# Nanobody mutations at the surface of UPF0235 protein CEE42_14275

The target was UPF0235 protein CEE42_14275 from Candidatus Lokiarchaeota. Its binding site spanned several strands and the adjoining loops, mixing hydrophobic side chains with lysines and glutamines.

Target sequence: MDFIKIKSNNLYLLGIRVKTNSKKREILRCSETDYNLTILLRSKPIQNKANRELLNLIKKKLKVSSDQVQIIAGLKKADKILQVSFSENIVESDIINRIFN

Starting nanobody (VHH): QVQLQESGGGLVQAGGSLRLSCAASGNIFSSYAMGWYRQAPGKEREFVAGIHDDSINYADSVKGRFTISRDNAKNTVYLQMNSLKPEDTAVYYCAAILLRTKDMYWGQGTQVTVSS

Predicted starting complex, target first:
């Protein structure tokens, strides 16, 4: 999945495209070649609220704490790069399973 | 391919300051996010700070003490490190992340040693 990039045994980058002001929170399906996973958020396009909703969703899905997830690019844009640090080594397939299930 | 060269590391007493520089050999601003990472002996490499046009983020452990910045004319990224602590001792790496693919390019690192 091209939206996920491994950087070390416990460090991953996620490409995320955010759509705000949605009727429901939803993680959309993506192709294996998409560089971004599209996520629908209920928050209005006030960036601090949408960013907080996104980070809360990702940390809950990946079972990590708040200090383990950061937005490292695109803080004010729809297309973002998130960095996730895991306390233990994790493989890409586990990340995919946590996100979509 | 972007090449990165860090400088400015050294030995400093606790409470002191250092400024790291990362010179890039290519145009880094439109296509890359830039960051600083660090690795202490026996530990994993950890995020310190990142900068891209509209995004600046810090690790919680350095927030309020470290400041990332860049000079577009010099194609250089900086890390101003204030109120240094012994736990800040590490090799500091500059990184460039290609926004489209998330490919990551590293500098060779610069040693920072904080003595008590």
């Amino acid at each position: 999945m091209d939206f996920i990039k491994i950087k070390s045994n416990n460090l991953y980058l996620l490409g995320i495209r955010v759509k705000t002001n949605s009727k429901k929170r939803e993680i959309l399906r993506c192709s294996e070649t998409d560089y971004n996973l599209t996520i629908l958020l209920r928050s209005k396009p006030i960036q601090n609220k949408a960013n907080r909703e996104l980070l809360n969703l990702i940390k809950k899905k990946l079972k990590v704490s708040s200090d383990q997830v950061q937005i490292i690019a695109g803080l004010k844009k729809a297309d973002k790069i998130l960095q996730v640090s895991f306390s233990e080594n994790i493989v890409e397939s586990d990340i995919i399973n946590r996100i979509f299930n | 391919q972007v090449q990165l060269q860090e400088s400015g590391g050294g030995l400093v007493q606790a409470g002191g300051s250092l400024r790291l520089s990362c010179a890039a050999s290519g145009n880094i601003f439109s296509s890359y996010a830039m960051g600083w990472y660090r690795q202490a002996p026996g530990k994993e490499r950890e995020f310190v700070a990142g900068i891209h046009d509209d995004s600046i983020n810090y690790a919680d452990s350095v927030k309020g003490r470290f400041t990332i910045s860049r000079d577009n004319a010099k194609n250089t990224v900086y890390l101003q490190m204030n109120s240094l602590k012994p736990e800040d001792t590490a090799v500091y790496y500059c990184a460039a992340i290609l926004l489209r693919t998330k490919d990551m390019y590293w500098g060779q690192g610069t040693q920072v040693t904080v003595s008590s």

All structures and effects on binding described here were computed, and none was measured. Numbering runs sequentially along each chain and follows no antibody scheme. Target residues are always labelled as such; the rest belong to the binder.

In the starting model, CDR2 lay along target Ile71 to Lys76, while CDR3 reached target Lys5, Lys7, Leu13, Tyr35 and Ile81. Framework Tyr37 and Phe47 both met target Gln83. Each variant was built from and compared with the reference, meaning the best design so far, and its mutations were kept only if it became the new reference.

## Variant 1: p.Leu99Gly, p.Thr101Met, p.Met104Ala

With p.Leu99Gly, p.Thr101Met and p.Met104Ala in CDR3, predicted affinity fell sharply. Leu99 had grazed target Ala73 and Ile81, Thr101 had rested on target Tyr35, and Met104 on target Lys7. The variant could not be placed reliably. Lost packing and a floppier loop were plausible causes, but no single mutation could be blamed.

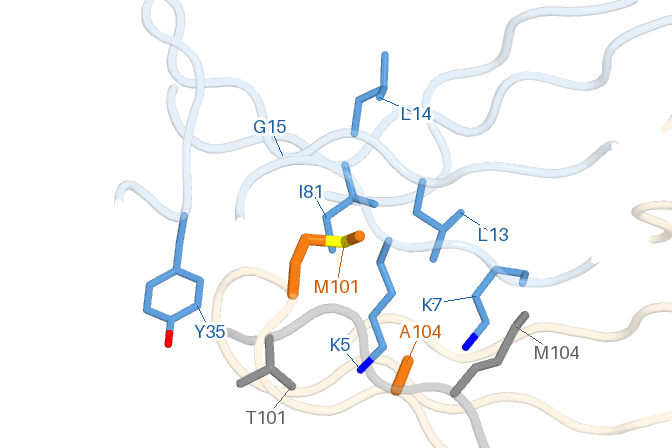
p.Thr101Met and p.Met104Ala near target Lys7 and Tyr35, with old side chains in gray, new ones in orange and target residues in blue. Here and below, any dashes link polar atoms that lie close in one sampled model; the text goes by what most predictions agree on, which may be fewer bonds.

## Variant 2: p.Met104Arg

The CDR3 mutation p.Met104Arg underperformed in silico. Methionine had lain against target Lys7, so arginine may have brought like charges together, although there was no dependable model of the complex to confirm this.

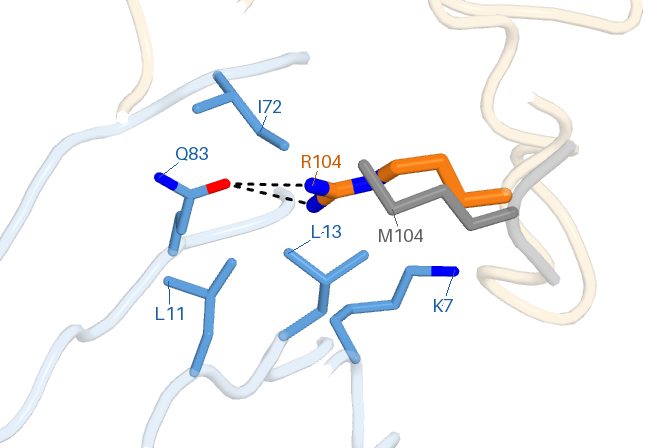
p.Met104Arg with target Lys7, Leu13 and Gln83.

## Variant 3: p.Ile97Tyr

Predicted affinity held about level with p.Ile97Tyr, which was not kept. This CDR3 position gave up target Leu13 to lean on target Ile72 and hydrogen-bond to its backbone. CDR2 gained contact with target Lys77, while His52 left target Ala73 and Asp54 left target Lys76. Gains and losses apparently cancelled.

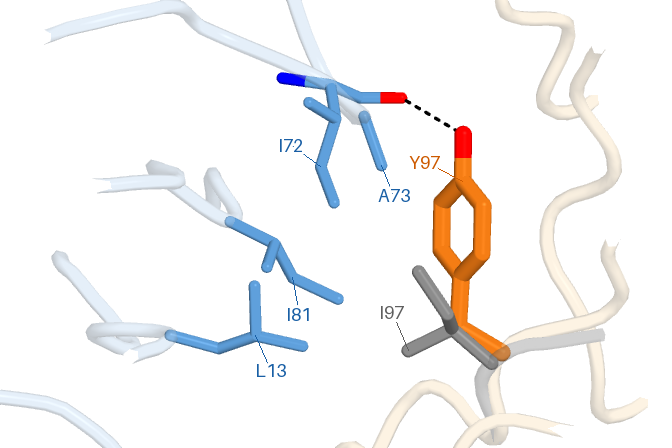
p.Ile97Tyr among target Leu13, Ile72 and Ile81.

## Variant 4: p.His52Tyr, p.Ser55Thr, p.Asp103Gly

Together, p.His52Tyr, p.Ser55Thr and p.Asp103Gly were predicted to destabilize the complex. In CDR2, His52 had touched target Ala73, and Ser55 had hydrogen-bonded to the backbone of target Gly74 and Leu75. In CDR3, Asp103 had formed a salt bridge with target Lys5, which glycine cannot make. The new binding geometry was too uncertain to say more.

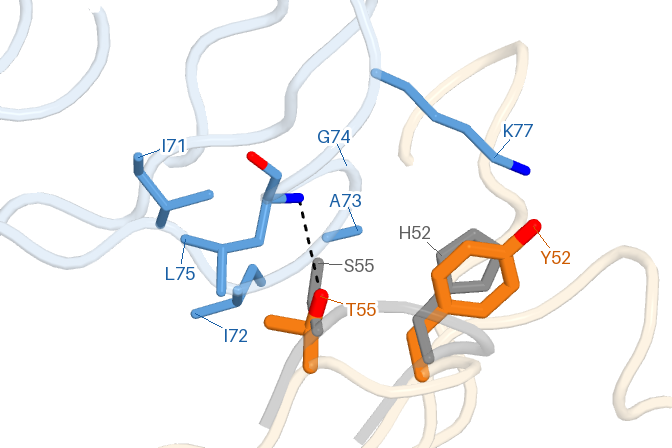
p.Ser55Thr and p.His52Tyr beside target Ala73, Gly74 and Leu75.

## Variant 5: p.Thr101Gln

In CDR3, p.Thr101Gln roughly matched the reference in silico and was set aside. Threonine's contact with target Tyr35 gave way to a hydrogen bond from the Gln101 backbone to target Lys5. That bond may also have offset Asp54 leaving target Lys76 and Ile97 leaving target Leu13.

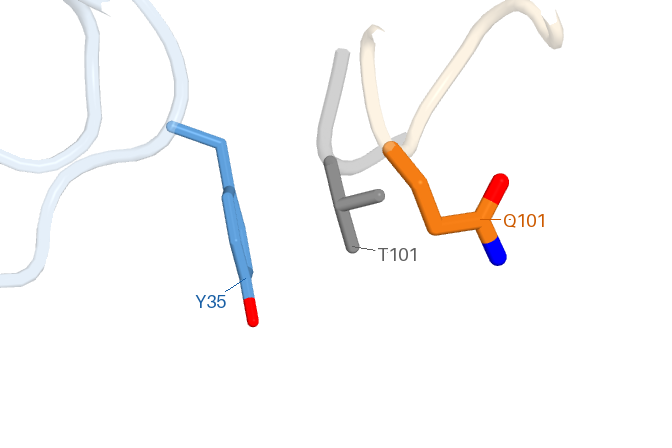
p.Thr101Gln next to target Tyr35.

## Variant 6: p.Ile56Thr

Predicted affinity rose with p.Ile56Thr, and this variant became the reference. Ile56 in CDR2 had made no lasting contact, and threonine only brushed target Leu75. However, His52 gained a hydrogen bond to the backbone of target Gly74, while Asp54 lost target Lys76. The benefit was probably indirect, with the smaller, more polar residue letting CDR2 settle differently.

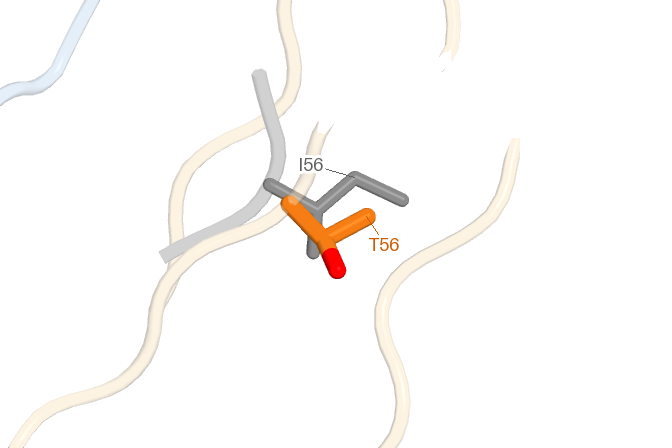
p.Ile56Thr, with no target residue near enough to be drawn.

## Variant 7: p.Asp53Tyr, p.Thr56Ser, p.Asp103Pro

The combination of p.Asp53Tyr, p.Thr56Ser and p.Asp103Pro underperformed badly in silico. In the reference, Asp53 in CDR2 paired with target Lys77 and Asp103 in CDR3 with target Lys5, while Thr56 skimmed target Leu75. No trustworthy pose emerged. Removing the acidic partners of these lysines was a likely cost, and proline may also have distorted CDR3.

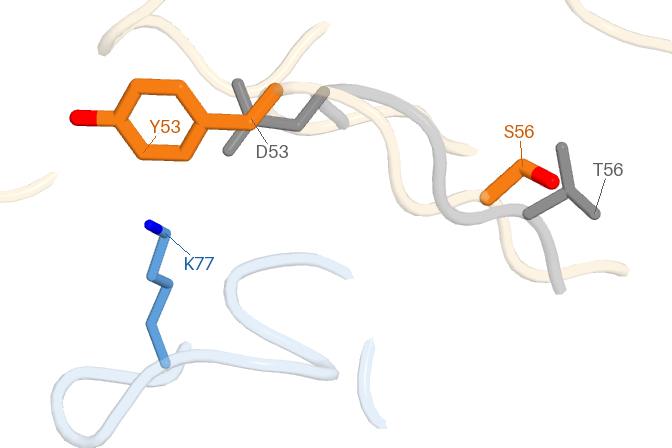
p.Asp53Tyr and p.Thr56Ser with target Lys77.

## Variant 8: p.Ser55Leu, p.Leu99Trp, p.Met104Asp

Introducing p.Ser55Leu, p.Leu99Trp and p.Met104Asp was predicted to destabilize the complex greatly. Leu55 added target Ile71 and Ile72 to serine's contact with target Leu75. Trp99 spread over target Phe3, Lys5, Leu13 and their neighbours, where leucine had made little contact. Asp104 replaced methionine's packing with salt bridges to target Lys5 and Lys7.

These gains did not explain the result. The binder shifted, however, separating His52 from target Gly74 and Ile97 from target Ile72, so the new contacts may have come at the expense of overall fit.

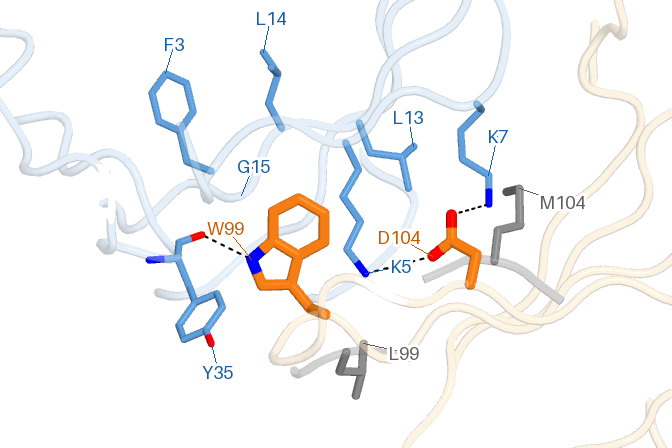
p.Leu99Trp and p.Met104Asp near target Phe3, Lys5, Lys7 and Leu13.

## Variant 9: p.Met104Arg

On the Thr56 reference, p.Met104Arg lowered predicted affinity. Methionine's contact with target Lys7 was exchanged for a hydrogen bond to target Gln83, perhaps too little compensation for placing a positive charge near a lysine.

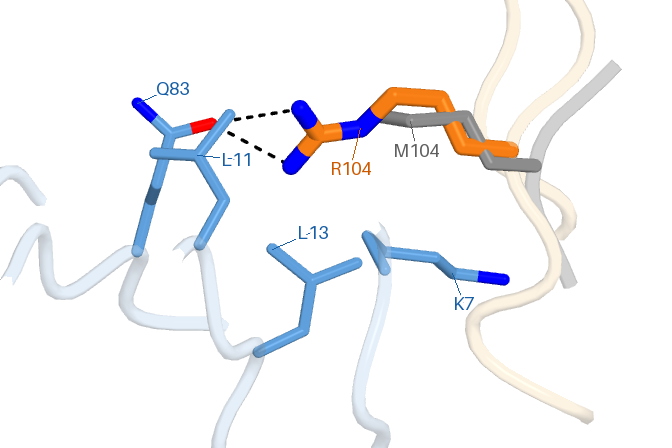
p.Met104Arg beside target Lys7, Leu11 and Gln83.

## Variant 10: p.Lys102Leu

The CDR3 mutation p.Lys102Leu was predicted to destabilize the complex. Lysine had stretched across target Phe3, Lys5, Leu13, Gly15 and Ile81 and hydrogen-bonded to the backbone of target Asp2 and Tyr35. Leucine retained only target Lys5 and Ile81 and the main-chain bond to target Lys7, and Asp103 lost its salt bridge. The position seemed to need both lysine's reach and its hydrogen-bonding tip.

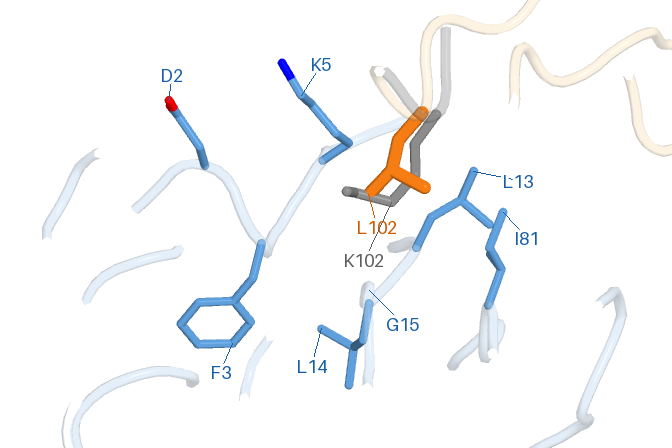
p.Lys102Leu among target Asp2, Phe3, Lys5 and Ile81.

## Variant 11: p.His52Val

Predicted affinity fell with p.His52Val in CDR2. Valine still touched target Ala73, but its nonpolar side chain could not reproduce histidine's hydrogen bond to the backbone of target Gly74. Ser55 also slipped off target Leu75. New contacts elsewhere, including Arg100 against target Tyr35, apparently did not make up the difference.

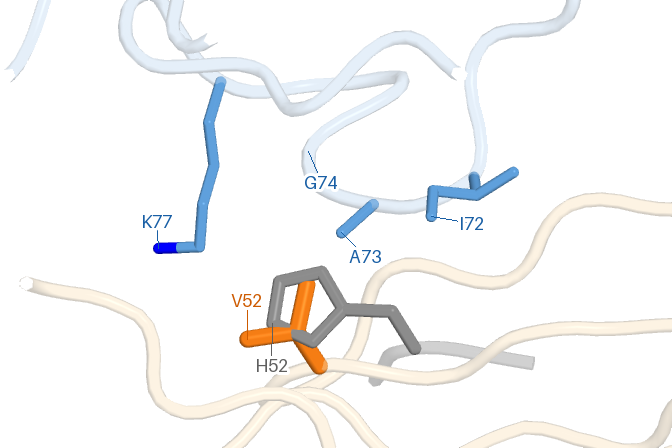
p.His52Val near target Ala73, Gly74 and Lys77.

## Variant 12: p.Asn57Val

The CDR2 mutation p.Asn57Val outperformed the reference in silico and was carried forward with p.Ile56Thr. Asparagine had hydrogen-bonded to the backbone of target Ile71, whereas valine nestled against target Gln70 and Ile72. Thr101 also gained contact with target Tyr35. Covering this strand with a compact hydrophobic group was probably worth more than a polar bond that competes with water.

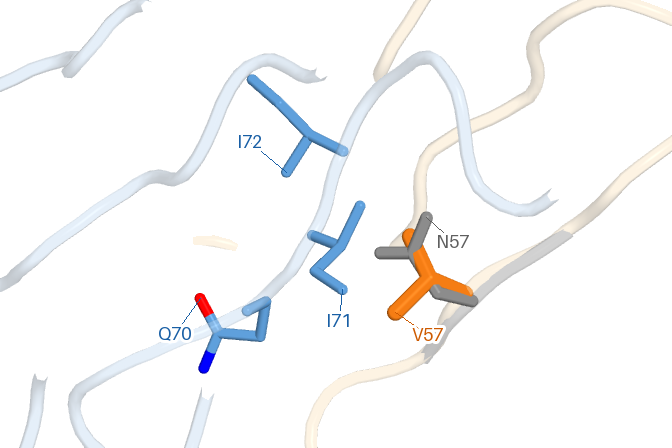
p.Asn57Val alongside target Gln70, Ile71 and Ile72.

## Variant 13: p.Met104Arg

Added to the reference carrying Thr56 and Val57, p.Met104Arg underperformed in silico. Arginine preserved methionine's contact with target Lys7, reached target Leu13 and hydrogen-bonded to target Gln83, while Lys102 lost target Leu14. The contacts alone did not explain the drop, though charge repulsion remained possible.

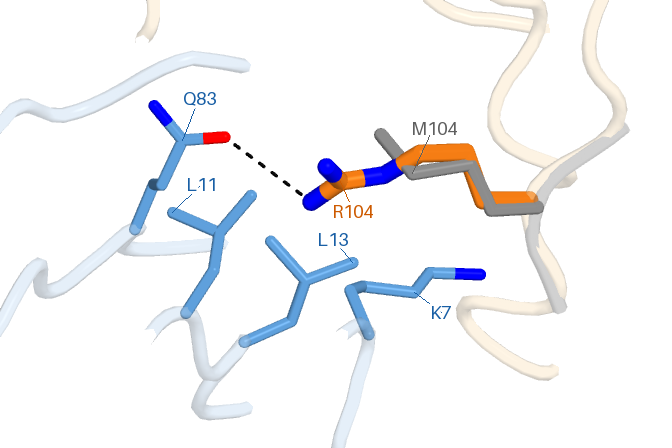
p.Met104Arg amid target Lys7, Leu13 and Gln83.

## Variant 14: p.Asp53Glu, p.Ile97Phe, p.Lys102Leu

A large fall in predicted affinity followed p.Asp53Glu, p.Ile97Phe and p.Lys102Leu. Glu53 maintained the salt bridge to target Lys77, and Phe97 kept isoleucine's contacts with target Leu13 and Ile72. Leu102 lacked lysine's bonds to the backbone of target Asp2 and Tyr35, and Val57 lost target Gln70. Variant 10 suggested that Leu102 caused part of the decline, but the larger residues at 53 and 97 may have added to it.

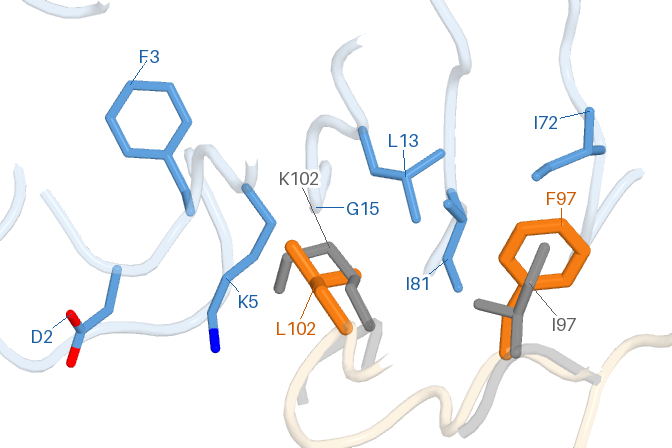
p.Lys102Leu and p.Ile97Phe with target Asp2, Leu13, Ile72 and Ile81.

## Variant 15: p.Thr101Ser

Predicted affinity was essentially unchanged by p.Thr101Ser, so threonine stayed. Serine lost the contact with target Tyr35 and only grazed target Lys5. As in variant 5, threonine's packing appeared dispensable.

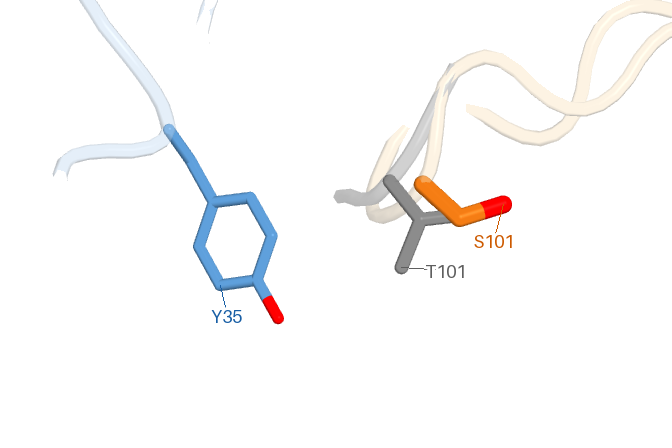
p.Thr101Ser beside target Tyr35.

## Variant 16: p.Ser55Asp, p.Leu98His, p.Met104Arg

Jointly, p.Ser55Asp, p.Leu98His and p.Met104Arg were predicted to stabilize the complex, and all three entered the reference. Ser55 had simply rested on target Leu75. Asp55 fitted along the target loop from Gly74 to Lys77 and hydrogen-bonded to the backbone of target Gly74, Leu75 and Lys76. Position 98 made no persistent contact before or after. Arg104 stayed against target Lys7 and added a bond to target Gln83, which Tyr37 and Phe47 no longer pressed against. His52 moved from target Ala73 to target Lys77.

A carboxylate suits backbone amides in a lysine-rich loop, and Arg104 alone had consistently underperformed. Asp55 was therefore a plausible contributor, but no variant isolated it, and the gain belonged to the combination.

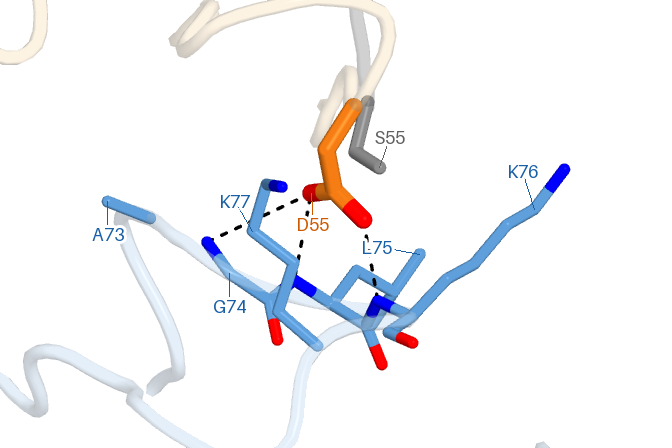
p.Ser55Asp at target Gly74, Leu75, Lys76 and Lys77, with the old binder superimposed on the new pose.

## Variant 17: p.Asp55Tyr

With p.Asp55Tyr in CDR2, predicted affinity fell steeply. Tyrosine touched target Leu75 and bonded to the backbone of target Ile71, but aspartate's hydrogen bonds to the target loop disappeared. His52, Val57 and Arg100 also lost contacts, while the framework gained some. A bulky, neutral ring seemed unable to anchor the loop as the small carboxylate had.

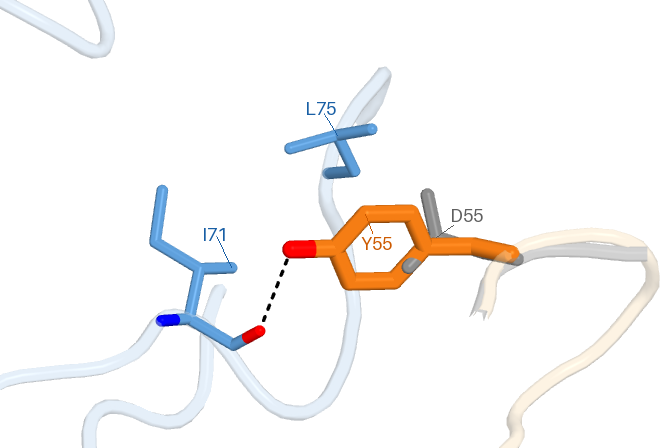
p.Asp55Tyr near target Ile71 and Leu75, with the old binder overlaid on the new pose.

## Variant 18: p.Val57Trp

The CDR2 mutation p.Val57Trp underperformed by a wide margin in silico. Tryptophan retained valine's contacts with target Ile72 and Leu75, adding target Ala73 and a bond to the backbone of target Ile72. However, Asp55 lost its hold on target Gly74, and His52 left target Lys77. The large ring probably pushed neighbouring CDR2 residues out of place.

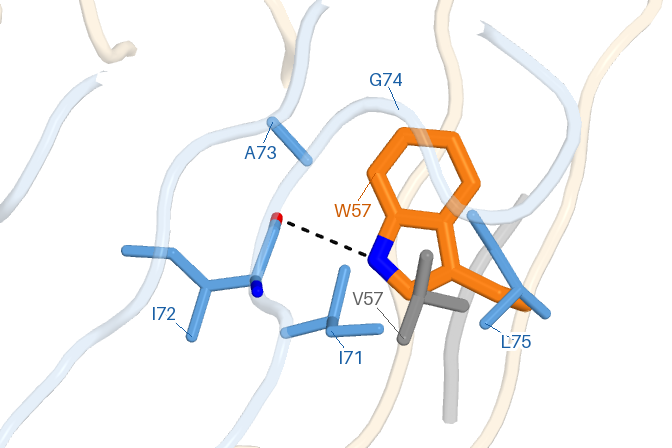
p.Val57Trp against target Ile72, Ala73 and Leu75.

## Final design: p.Ser55Asp, p.Ile56Thr, p.Asn57Val, p.Leu98His, p.Met104Arg

Variant 16 was the best design overall. It far outperformed the starting nanobody in silico, and its interface was modelled with confidence.

Final sequence: QVQLQESGGGLVQAGGSLRLSCAASGNIFSSYAMGWYRQAPGKEREFVAGIHDDDTVYADSVKGRFTISRDNAKNTVYLQMNSLKPEDTAVYYCAAIHLRTKDRYWGQGTQVTVSS

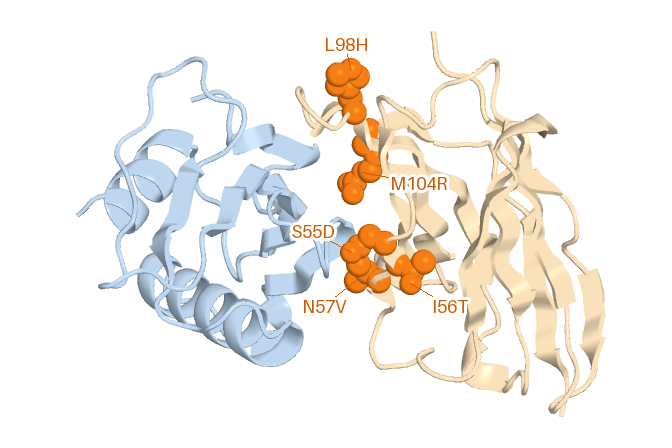
The whole final complex, with the target in pale blue, the binder in pale orange and side chains that differ from the start as orange spheres.

## What the predictions favored

In CDR2, the predictions favored acidic residues facing the target loop from Gly74 to Lys77: Asp55 to engage its backbone and Asp53 to pair with target Lys77. Histidine was preferred to valine at 52, and threonine to isoleucine at 56. Position 57 did best with a small hydrophobic side chain against target Ile72, which framework Phe47 also covered.

In CDR3, the favored design had a long hydrogen-bond donor, Lys102, crossing target Leu13 and Ile81 and bonding to the backbone of target Tyr35. Acidic Asp103 paired with target Lys5, although it was never mutated alone. Positions 97 and 101 tolerated the single mutations tried.

The predictions argued against bulky aromatics at 55 or 57, leucine at 102, and combinations that removed the acids at 53 or 103. Arginine at 104 was favored only in company with Asp55 and His98. Extra contacts from large side chains were disfavored when they came with a shifted binder or a looser modelled grip on the target loop.